# Editing an antibody Fv against Haematospirillum dihydroorotate dehydrogenase

The target was dihydroorotate dehydrogenase from Haematospirillum, possibly a single domain of it: MSYTHPRRDLRPEHDTRSPQRLYRLILPEQWRQAVREGFFEGSPTDRADGFIHLSTAAQVMGTAERWFSETSELMLLRIDRDRLAGTVRMEGPELYPHLYGLLPIEAVQETWDLPLNENLRFIFPTEIILASS

The starting Fv, with its heavy chain (HC) and light chain (LC) each numbered sequentially: VH: DVQLQESGPSLVKPSQTLSLTCSVTGDSINDGSGSWIRKFPGNRLEYMGFVNDYENIDYNPSLKSRISITRDTSKNQYYLDLNSVTTEDTATYYCANLGLDYWGQGTLVTVSA VL: DIVLTQSPATLSVTPGNSVSLSCRASQSIRDNLHWYQQKSHESPRLLIKYASERLSGIPSRFSGSGSGTDFTLSINSVETEDFGMYFCQQMKDFPLTFGGGTKLEIK

A model of the two together, with the target as the first chain:
């Protein structure tokens, strides 16, 4: 008596190399807009590229340093891959997760404001600082 | 797969410095990044500290100024120095990756006069 | 520091029976709790991460549940290879801390 629910399993087929916990660095005003709309459509760069740029835990700190060094207010979102409607693909030589589709706010499971330390570097949550590649 | 191996002395005298090496091998490795953990007699585990790829280093406050964790990425190694040891530092010392999902075999270090 | 309290300290069980091991945190850690098994003369082995995510290769008789402050590791139908120490560990705040352990032994 095996009982399956195939229609309940119509989730997007994500890249098997993708972790379940994904991350996004975002400006506070972008996040406030996303909360009002119920989803995040992407930054102007994301929309120009045709996908929303995400990060694995190990990629967050490098992305912040490379792309957000001139920013004083930054947030980090933790995203559950299994709650996304769009497909996540691991692309490029460093295998960055790219979300093809909108990011619904229901997929965001945790948020952090990232304060700056005395050396003007963002202070990250423990799970990011101790991420393994 | 990742493999970690501790090496160093098994016996250290009180007031000396305990120095251990973790050698890391494998396909998906954080060369010279990782954690140190120790297990006391009586099965109590203590997280000692870490060094990561961004040269972040932090130590358990209980070890404060006695501990130093360093790395040599060219050798795929990271190191523990624990100064001014006492018999209460007798433990099995483990190295592990940052996420603590890969552990070395452990090395028993006895501090005795 | 976040204190993790494991109970019972020792749990005697006949193989084939099921058990539950408790871990309680001194403050909310949401789902940031991991479970380890350590057999005699072996290194700790990660079983469950983030309260309920069983690692690949871990038998399905192991499961984790809980959030906030109260967490449970369940072992359905204990096998003789399961005897040993079990530790919980939090990754919410530095320094990382471990529970005092539960010894699972044959009855």
């Amino acid at each position: 008596m095996s009982y399956t629910h195939p229609r309940r399993d119509l989730r997007p087929e994500h890249d098997t190399r993708s972790p379940q916990r994904l991350y996004r660095l975002i400006l506070p005003e972008q996040w406030r807009q996303a909360v009002r709309e119920g989803f995040f459509e992407g930054s102007p760069t994301d929309r120009a590229d045709g996908f929303i740029h995400l990060s694995t835990a190990a990629q967050v700190m490098g992305t912040a340093e490379r792309w957000f060094s001139e920013t004083s207010e930054l947030m980090l979102l933790r995203i559950d891959r299994d709650r996304l409607a769009g497909t996540v693909r691991m692309e490029g030589p460093e295998l960055y997760p790219h979300l093809y589709g909108l990011l619904p706010i229901e997929a965001v499971q945790e948020t952090w404001d990232l304060p700056l330390n005395e050396n003007l570097r963002f202070i990250f949550p423990t799970e990011i600082i101790l991420a393994s590649s | 797969d990742v493999q970690l191996q501790e090496s160093g002395p098994s016996l250290v005298k009180p007031s000396q410095t305990l120095s251990l090496t973790c050698s890391v091998t494998g396909d998906s490795i954080n060369d010279g990044s990782g954690s140190w953990i120790r297990k006391f007699p009586g099965n109590r585990l203590e997280y000692m500290g870490f060094v990561n790829d961004y040269e972040n280093i932090d130590y358990n406050p209980s070890l404060k100024s006695r501990i130093s964790i360093t790395r040599d990425t060219s050798k795929n190694q990271y190191y523990l120095d624990l100064n001014s040891v006492t018999t209460e530092d007798t433990a099995t010392y483990y190295c592990a990756n940052l996420g603590l999902d890969y552990w070395g075999q452990g090395t028993l270090v006895t501090v005795s006069a | 520091d976040i204190v993790l309290t494991q109970s019972p300290a020792t749990l005697s069980v006949t193989p084939g029976n099921s058990v539950s091991l408790s871990c309680r945190a001194s403050q909310s850690i949401r789902d940031n709790l991991h479970w380890y098994q350590q057999k005699s003369h072996e290194s700790p082995r990660l079983l469950i991460k983030y309260a309920s995510e069983r690692l690949s290769g871990i038998p399905s008789r192991f499961s984790g549940s809980g959030s906030g402050t109260d967490f449970t590791l369940s072992i359905n139908s204990v096998e003789t290879e399961d005897f040993g120490m079990y530790f919980c560990q939090q990754m919410k705040d530095f320094p990382l801390t471990f529970g005092g352990g539960t010894k699972l032994e044959i009855k």

All structures and outcomes below were computed, with nothing measured at the bench.

1. With HC Asn30His and Leu98Phe plus LC Arg30Lys and Asn32Ser, the Fv was predicted to perform far worse than the starting design. HC Leu98, in CDR-H3, had rested against Leu130 and Ala131 near the target's C-terminus, while HC Asn30 hydrogen-bonded to target Ser133. The variant could not be placed reliably. A phenyl ring may have crowded that spot, but no single edit could be blamed.

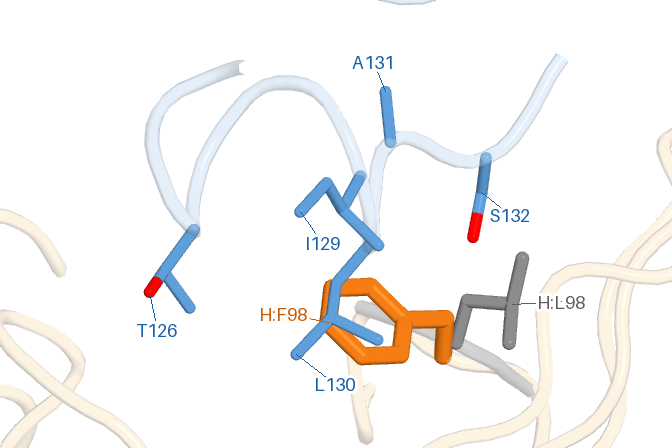
HC Leu98Phe, with the variant laid onto the earlier pose, showing the old side chain in gray, the new in orange and target Thr126 and Ile129 to Ser132 in blue. In every panel, a dashed line is a polar contact in that particular model; only those that persist from model to model count as bonds in the text.

2. The variant carrying HC Asn30Gln and LC Arg30His, Glu53Val and Met91Thr lost predicted affinity. LC Arg30, in CDR-L1, had formed a salt bridge with Glu110 on a target strand. Histidine is shorter and mostly uncharged, so it was plausibly a poor substitute, although the binding mode was too uncertain to check this or assess the other edits.

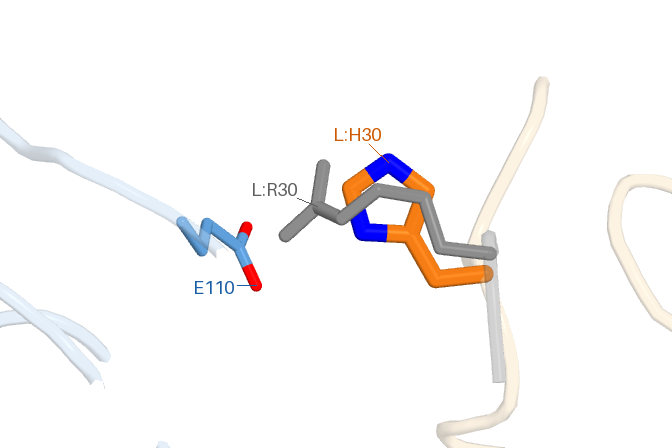
LC Arg30His beside target Glu110.

3. The binder was changed by HC Gly99Pro alone, and modelled binding was severely impaired. The backbone of this CDR-H3 glycine had hydrogen-bonded to target Ser132. No dependable complex emerged, but proline lacks an amide hydrogen and restricts the backbone, and either property could have spoiled so close an approach.

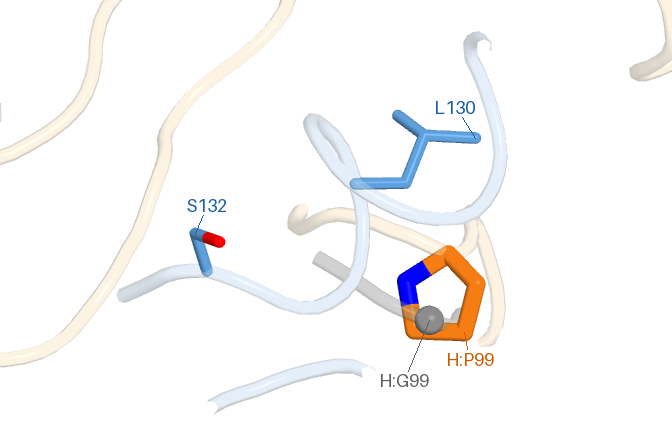
HC Gly99Pro with target Leu130 and Ser132.

4. Swapping in HC Phe50Val and Leu98Val with LC Tyr50Gln and Glu53Tyr left a much weaker predicted binder. HC Phe50 and Leu98 had together covered Ile129 and Leu130 on the target's last helix, and LC Tyr50 had lain against target Arg21. Losing two rings at once may have removed too much contact surface, though the new arrangement was unresolved.

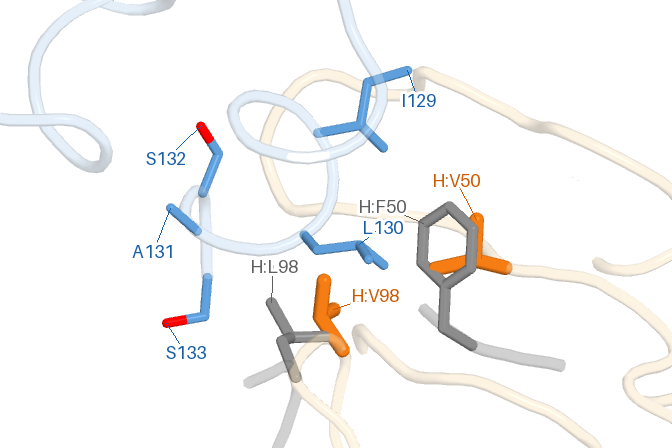
HC Leu98Val and Phe50Val near target Ile129 to Ser133.

5. The HC Leu98Ile, LC Tyr50His form performed far worse in the prediction than the best design so far, still the original. Again there was no trustworthy placement. Isoleucine branches nearer the backbone than leucine and may have fitted poorly by target Leu130. Equally, histidine offered target Arg21 a smaller, more polar ring.

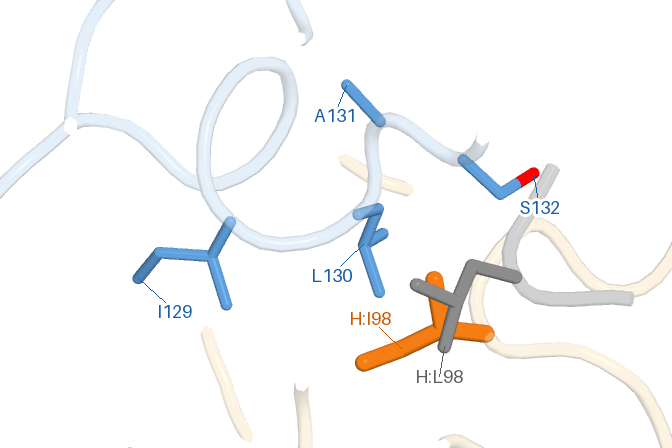
HC Leu98Ile with target Ile129 to Ser132.

6. The LC Arg30Lys variant gained predicted affinity and became the best design so far. Lysine kept the salt bridge to target Glu110 and also nestled against that residue, suggesting that its slimmer chain delivered the same charge with a closer fit. This edit was therefore unlikely to have caused the loss in step 1.

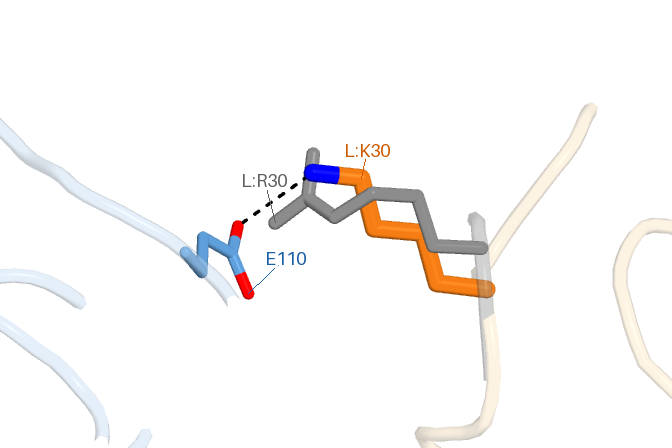
LC Arg30Lys beside target Glu110.

7. Next came HC Asn52Leu with LC Asn32Phe, Tyr50Phe and Phe94Asn, and computed binding was impaired. HC Leu52, in CDR-H2, traded a hydrogen bond to the target's Ile129 backbone for nonpolar contact with Met61 and Ile129. LC Phe32 met target Glu127 and LC Phe50 stayed on Arg21, but LC Asn94 gave up the phenylalanine's hold on Thr126 and Leu130. HC Tyr54 also left target Met61 and Gly62, and LC Lys92 lost its backbone bond to Thr126. The losses apparently outweighed the gains.

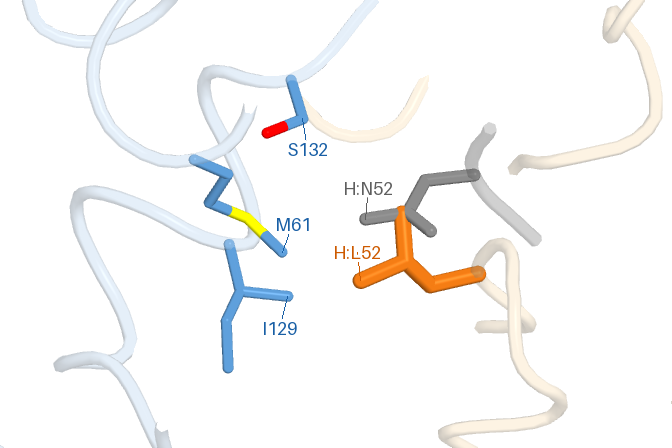
HC Asn52Leu among target Met61, Ile129 and Ser132.

8. Introducing HC Asn52Asp alone left a far weaker predicted binder, with no reliable position on the target. Aspartate cannot donate a hydrogen bond as the asparagine may have done to the target's Ile129 backbone, and it brought a charge near nonpolar residues. That may have been costly in this particular background.

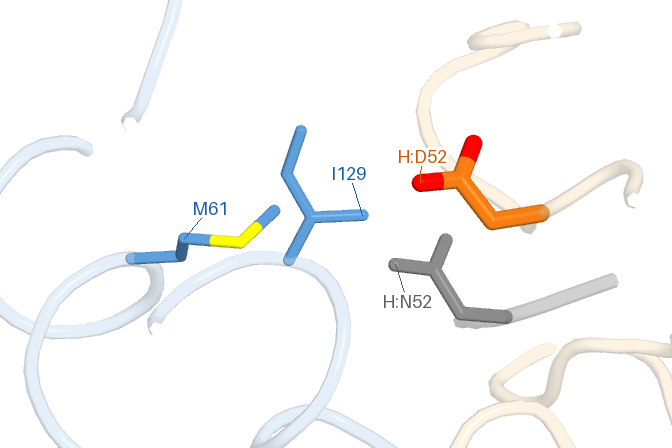
HC Asn52Asp near target Met61 and Ile129.

9. The HC Asn52Ser form was predicted to perform on a par with the best design so far and was not kept. Serine made no lasting contact, so the bond to target Ile129 disappeared, as did a backbone bond between HC Gly99 and target Leu130. The asparagine's bond thus seemed dispensable, pointing more to charge as the trouble in step 8.

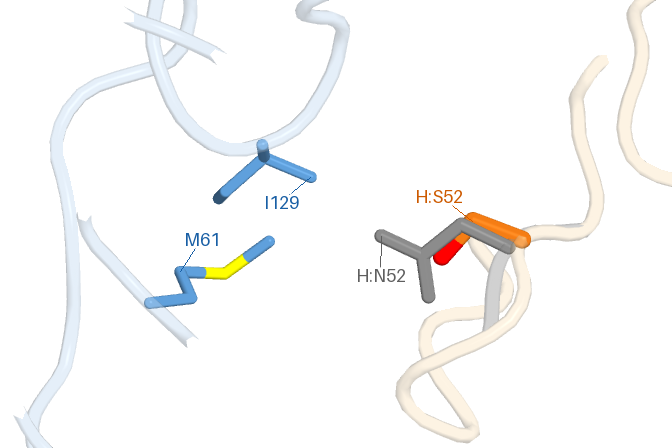
HC Asn52Ser near target Met61 and Ile129.

10. The LC Glu53Asp variant roughly kept its predicted affinity and was set aside. This CDR-L2 glutamate had only grazed target Gln20 and Arg21, and the shorter aspartate engaged neither consistently. A hydrogen bond from HC Asn97 to target Ser132 also went, at no evident cost.

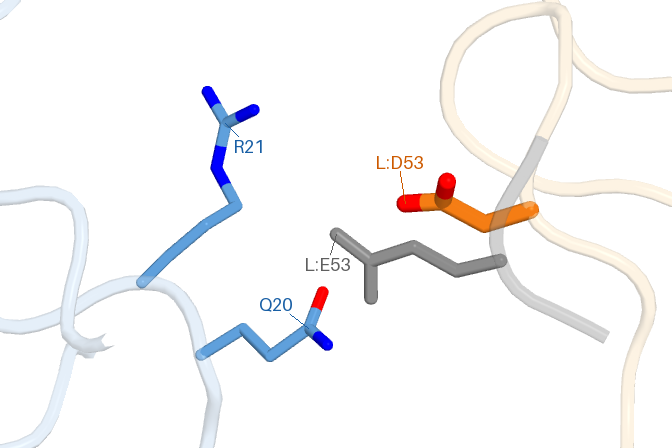
LC Glu53Asp near target Gln20 and Arg21.

11. CDR-L3 was changed by LC Met91Phe and Lys92Arg, which enhanced modelled binding and gave a new best design so far. LC Met91 had merely brushed target Thr126 and Leu130, whereas the phenylalanine lay against Glu127. LC Arg92 kept the backbone bond to target Thr126 and added a second salt bridge to Glu110, while LC Asn32 gained a hydrogen bond to Glu127. Contacts from HC Asn52 and Asn56 to target Ile129, and HC Tyr54 to Gly62, fell away. The firmer LC grip presumably compensated, though the two edits' shares were unknown.

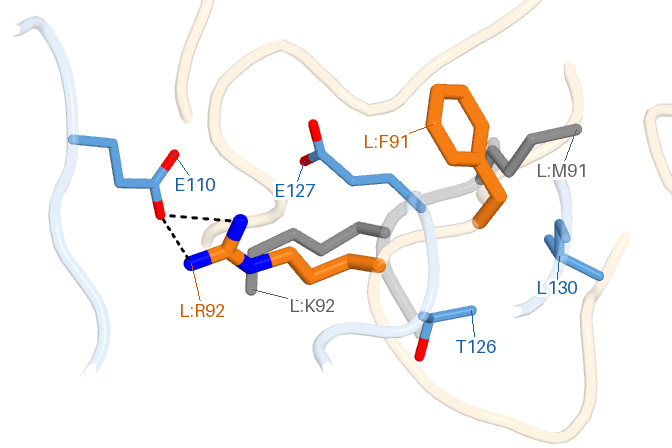
LC Lys92Arg and Met91Phe with target Glu110, Thr126, Glu127 and Leu130.

12. Swapping in HC Ser33Gln and Leu98Phe with LC Asp31Ala and Arg92Ser left a much weaker predicted binder that could not be positioned with confidence. The LC edits removed the charges that had paired Asp31 with target Arg21 and Arg92 with Glu110. The HC edits enlarged an idle serine and the leucine on target Leu130. Lost salt bridges and crowding were both plausible causes.

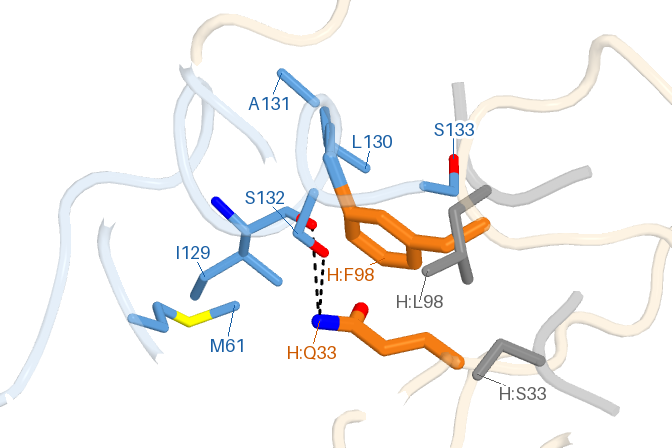
HC Leu98Phe and Ser33Gln near target Met61 and Ile129 to Ser133.

13. With HC Asp31Pro and Leu98Ala plus LC Asp31Glu and Phe94Leu, predicted performance matched the best design so far, which stayed in place. HC Ala98 still touched target Leu130, while HC Pro31 lost a faint contact with Ser133. LC Glu31 switched its salt bridge from target Arg21 to Arg78, and LC Glu53 took up Arg21. LC Leu94 sat more firmly on target Thr126, and HC Asn52 and Tyr54 regained Ile129 and Gly62. These gains may have masked a cost from the smaller alanine.

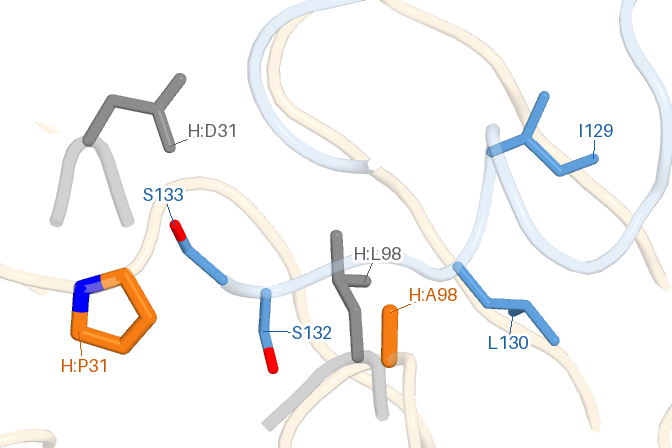
HC Leu98Ala and Asp31Pro with target Ile129, Leu130, Ser132 and Ser133.

14. The HC Glu55Arg variant held about the same predicted affinity and was not carried forward. Neither side chain at this CDR-H2 position engaged the target persistently, which probably explains why a charge reversal mattered so little.

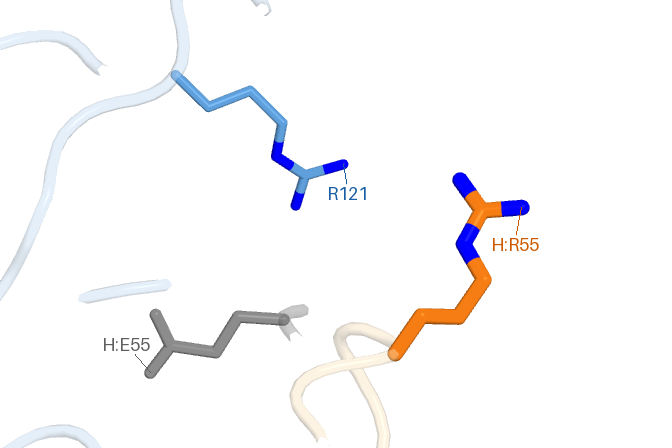
HC Glu55Arg and target Arg121, with the old binder laid onto the new pose.

15. The binder was changed by HC Asp31Pro and Asn52Asp with LC Glu53Asp and Phe94Leu, and the resulting enhancement in computed binding made this the best design so far. LC Asp53 now formed a salt bridge with target Arg21, and LC Leu94 turned a glancing contact with Thr126 into a solid one. HC Tyr54 recovered target Gly62, and HC Gly99 bonded to the Leu130 backbone. HC Pro31 made no stable contact, and HC Asp52 only skimmed target Met61, Ile129 and Ser132. Alone in an earlier background, the two new aspartates had been very harmful (HC) and neutral (LC). Context evidently mattered, although the contacts did not clearly explain why HC Asp52 was now tolerated.

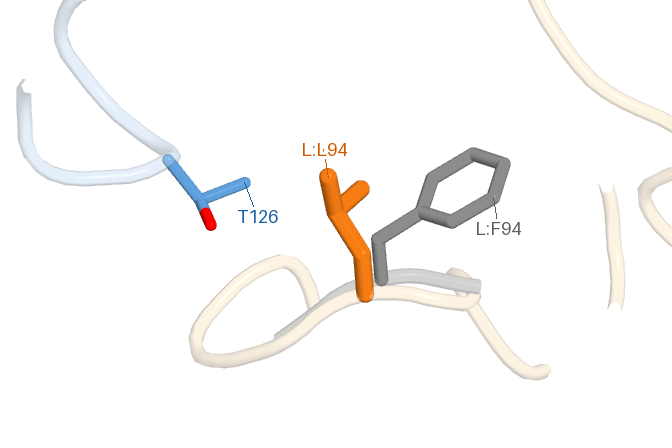
LC Phe94Leu against target Thr126.

16. Swapping in HC Leu98Met and LC Tyr50Trp left an about equally good predicted binder, and neither edit was kept. Methionine added target Ile129 to the leucine's contacts with Leu130 and Ser133. Tryptophan spread from target Arg21 to Arg78 and Glu127. However, the backbone bonds from HC residue 98 to target Ser133 and HC Gly99 to Leu130 were lost, perhaps cancelling the benefit.

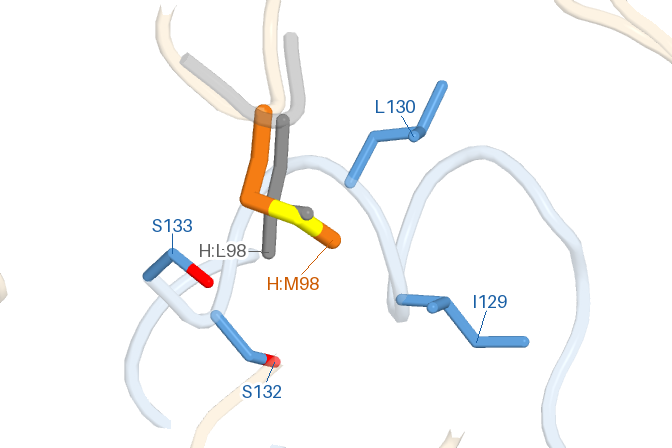
HC Leu98Met with target Ile129, Leu130, Ser132 and Ser133.

The best design overall came from step 15 and was predicted to bind far better than the start, with a confidently modelled interface. It carried HC Asp31Pro and Asn52Asp, and LC Arg30Lys, Glu53Asp, Met91Phe, Lys92Arg and Phe94Leu.

Its sequences were: VH: DVQLQESGPSLVKPSQTLSLTCSVTGDSINPGSGSWIRKFPGNRLEYMGFVDDYENIDYNPSLKSRISITRDTSKNQYYLDLNSVTTEDTATYYCANLGLDYWGQGTLVTVSA VL: DIVLTQSPATLSVTPGNSVSLSCRASQSIKDNLHWYQQKSHESPRLLIKYASDRLSGIPSRFSGSGSGTDFTLSINSVETEDFGMYFCQQFRDLPLTFGGGTKLEIK

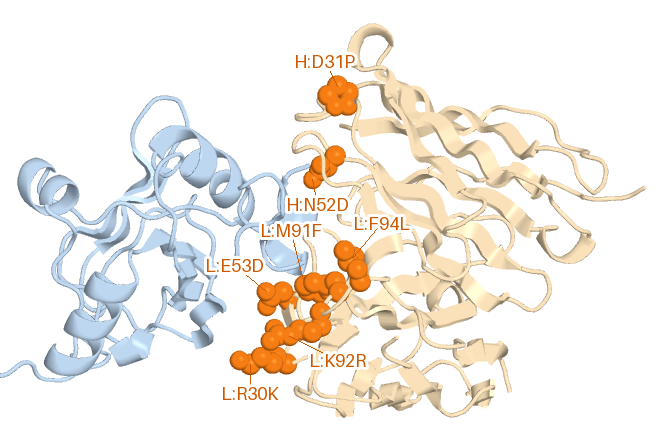
The whole final complex, with the target in pale blue, the binder in pale orange and side chains differing from the start as orange spheres.

The predictions favored a binder that covered the target's C-terminal helix and matched the charges on nearby strands. On the helix, that meant nonpolar side chains: HC Phe50 on target Ile129, HC Leu98 and LC Leu96 on Leu130, LC Leu94 on Thr126 and LC Phe91 along Glu127, with LC Asn32 supplying a hydrogen bond. HC Tyr54 covered target Met61 and Gly62. On the strands, target Glu110 was best served by two positive partners, LC Lys30 and Arg92. Target Arg21 and Arg78 were met by acids at LC 53 and 31, with a six-membered or larger aromatic at LC 50 against Arg21.

The predictions argued most directly against replacing HC Gly99 with proline. Less certainly, because the edits came in groups, they disfavored phenylalanine or beta-branched residues at HC 98, a small polar residue at LC 94, and removing the LC salt bridges. Aspartate at HC 52 was tolerated only in company with other edits, so it would need rechecking in any new background.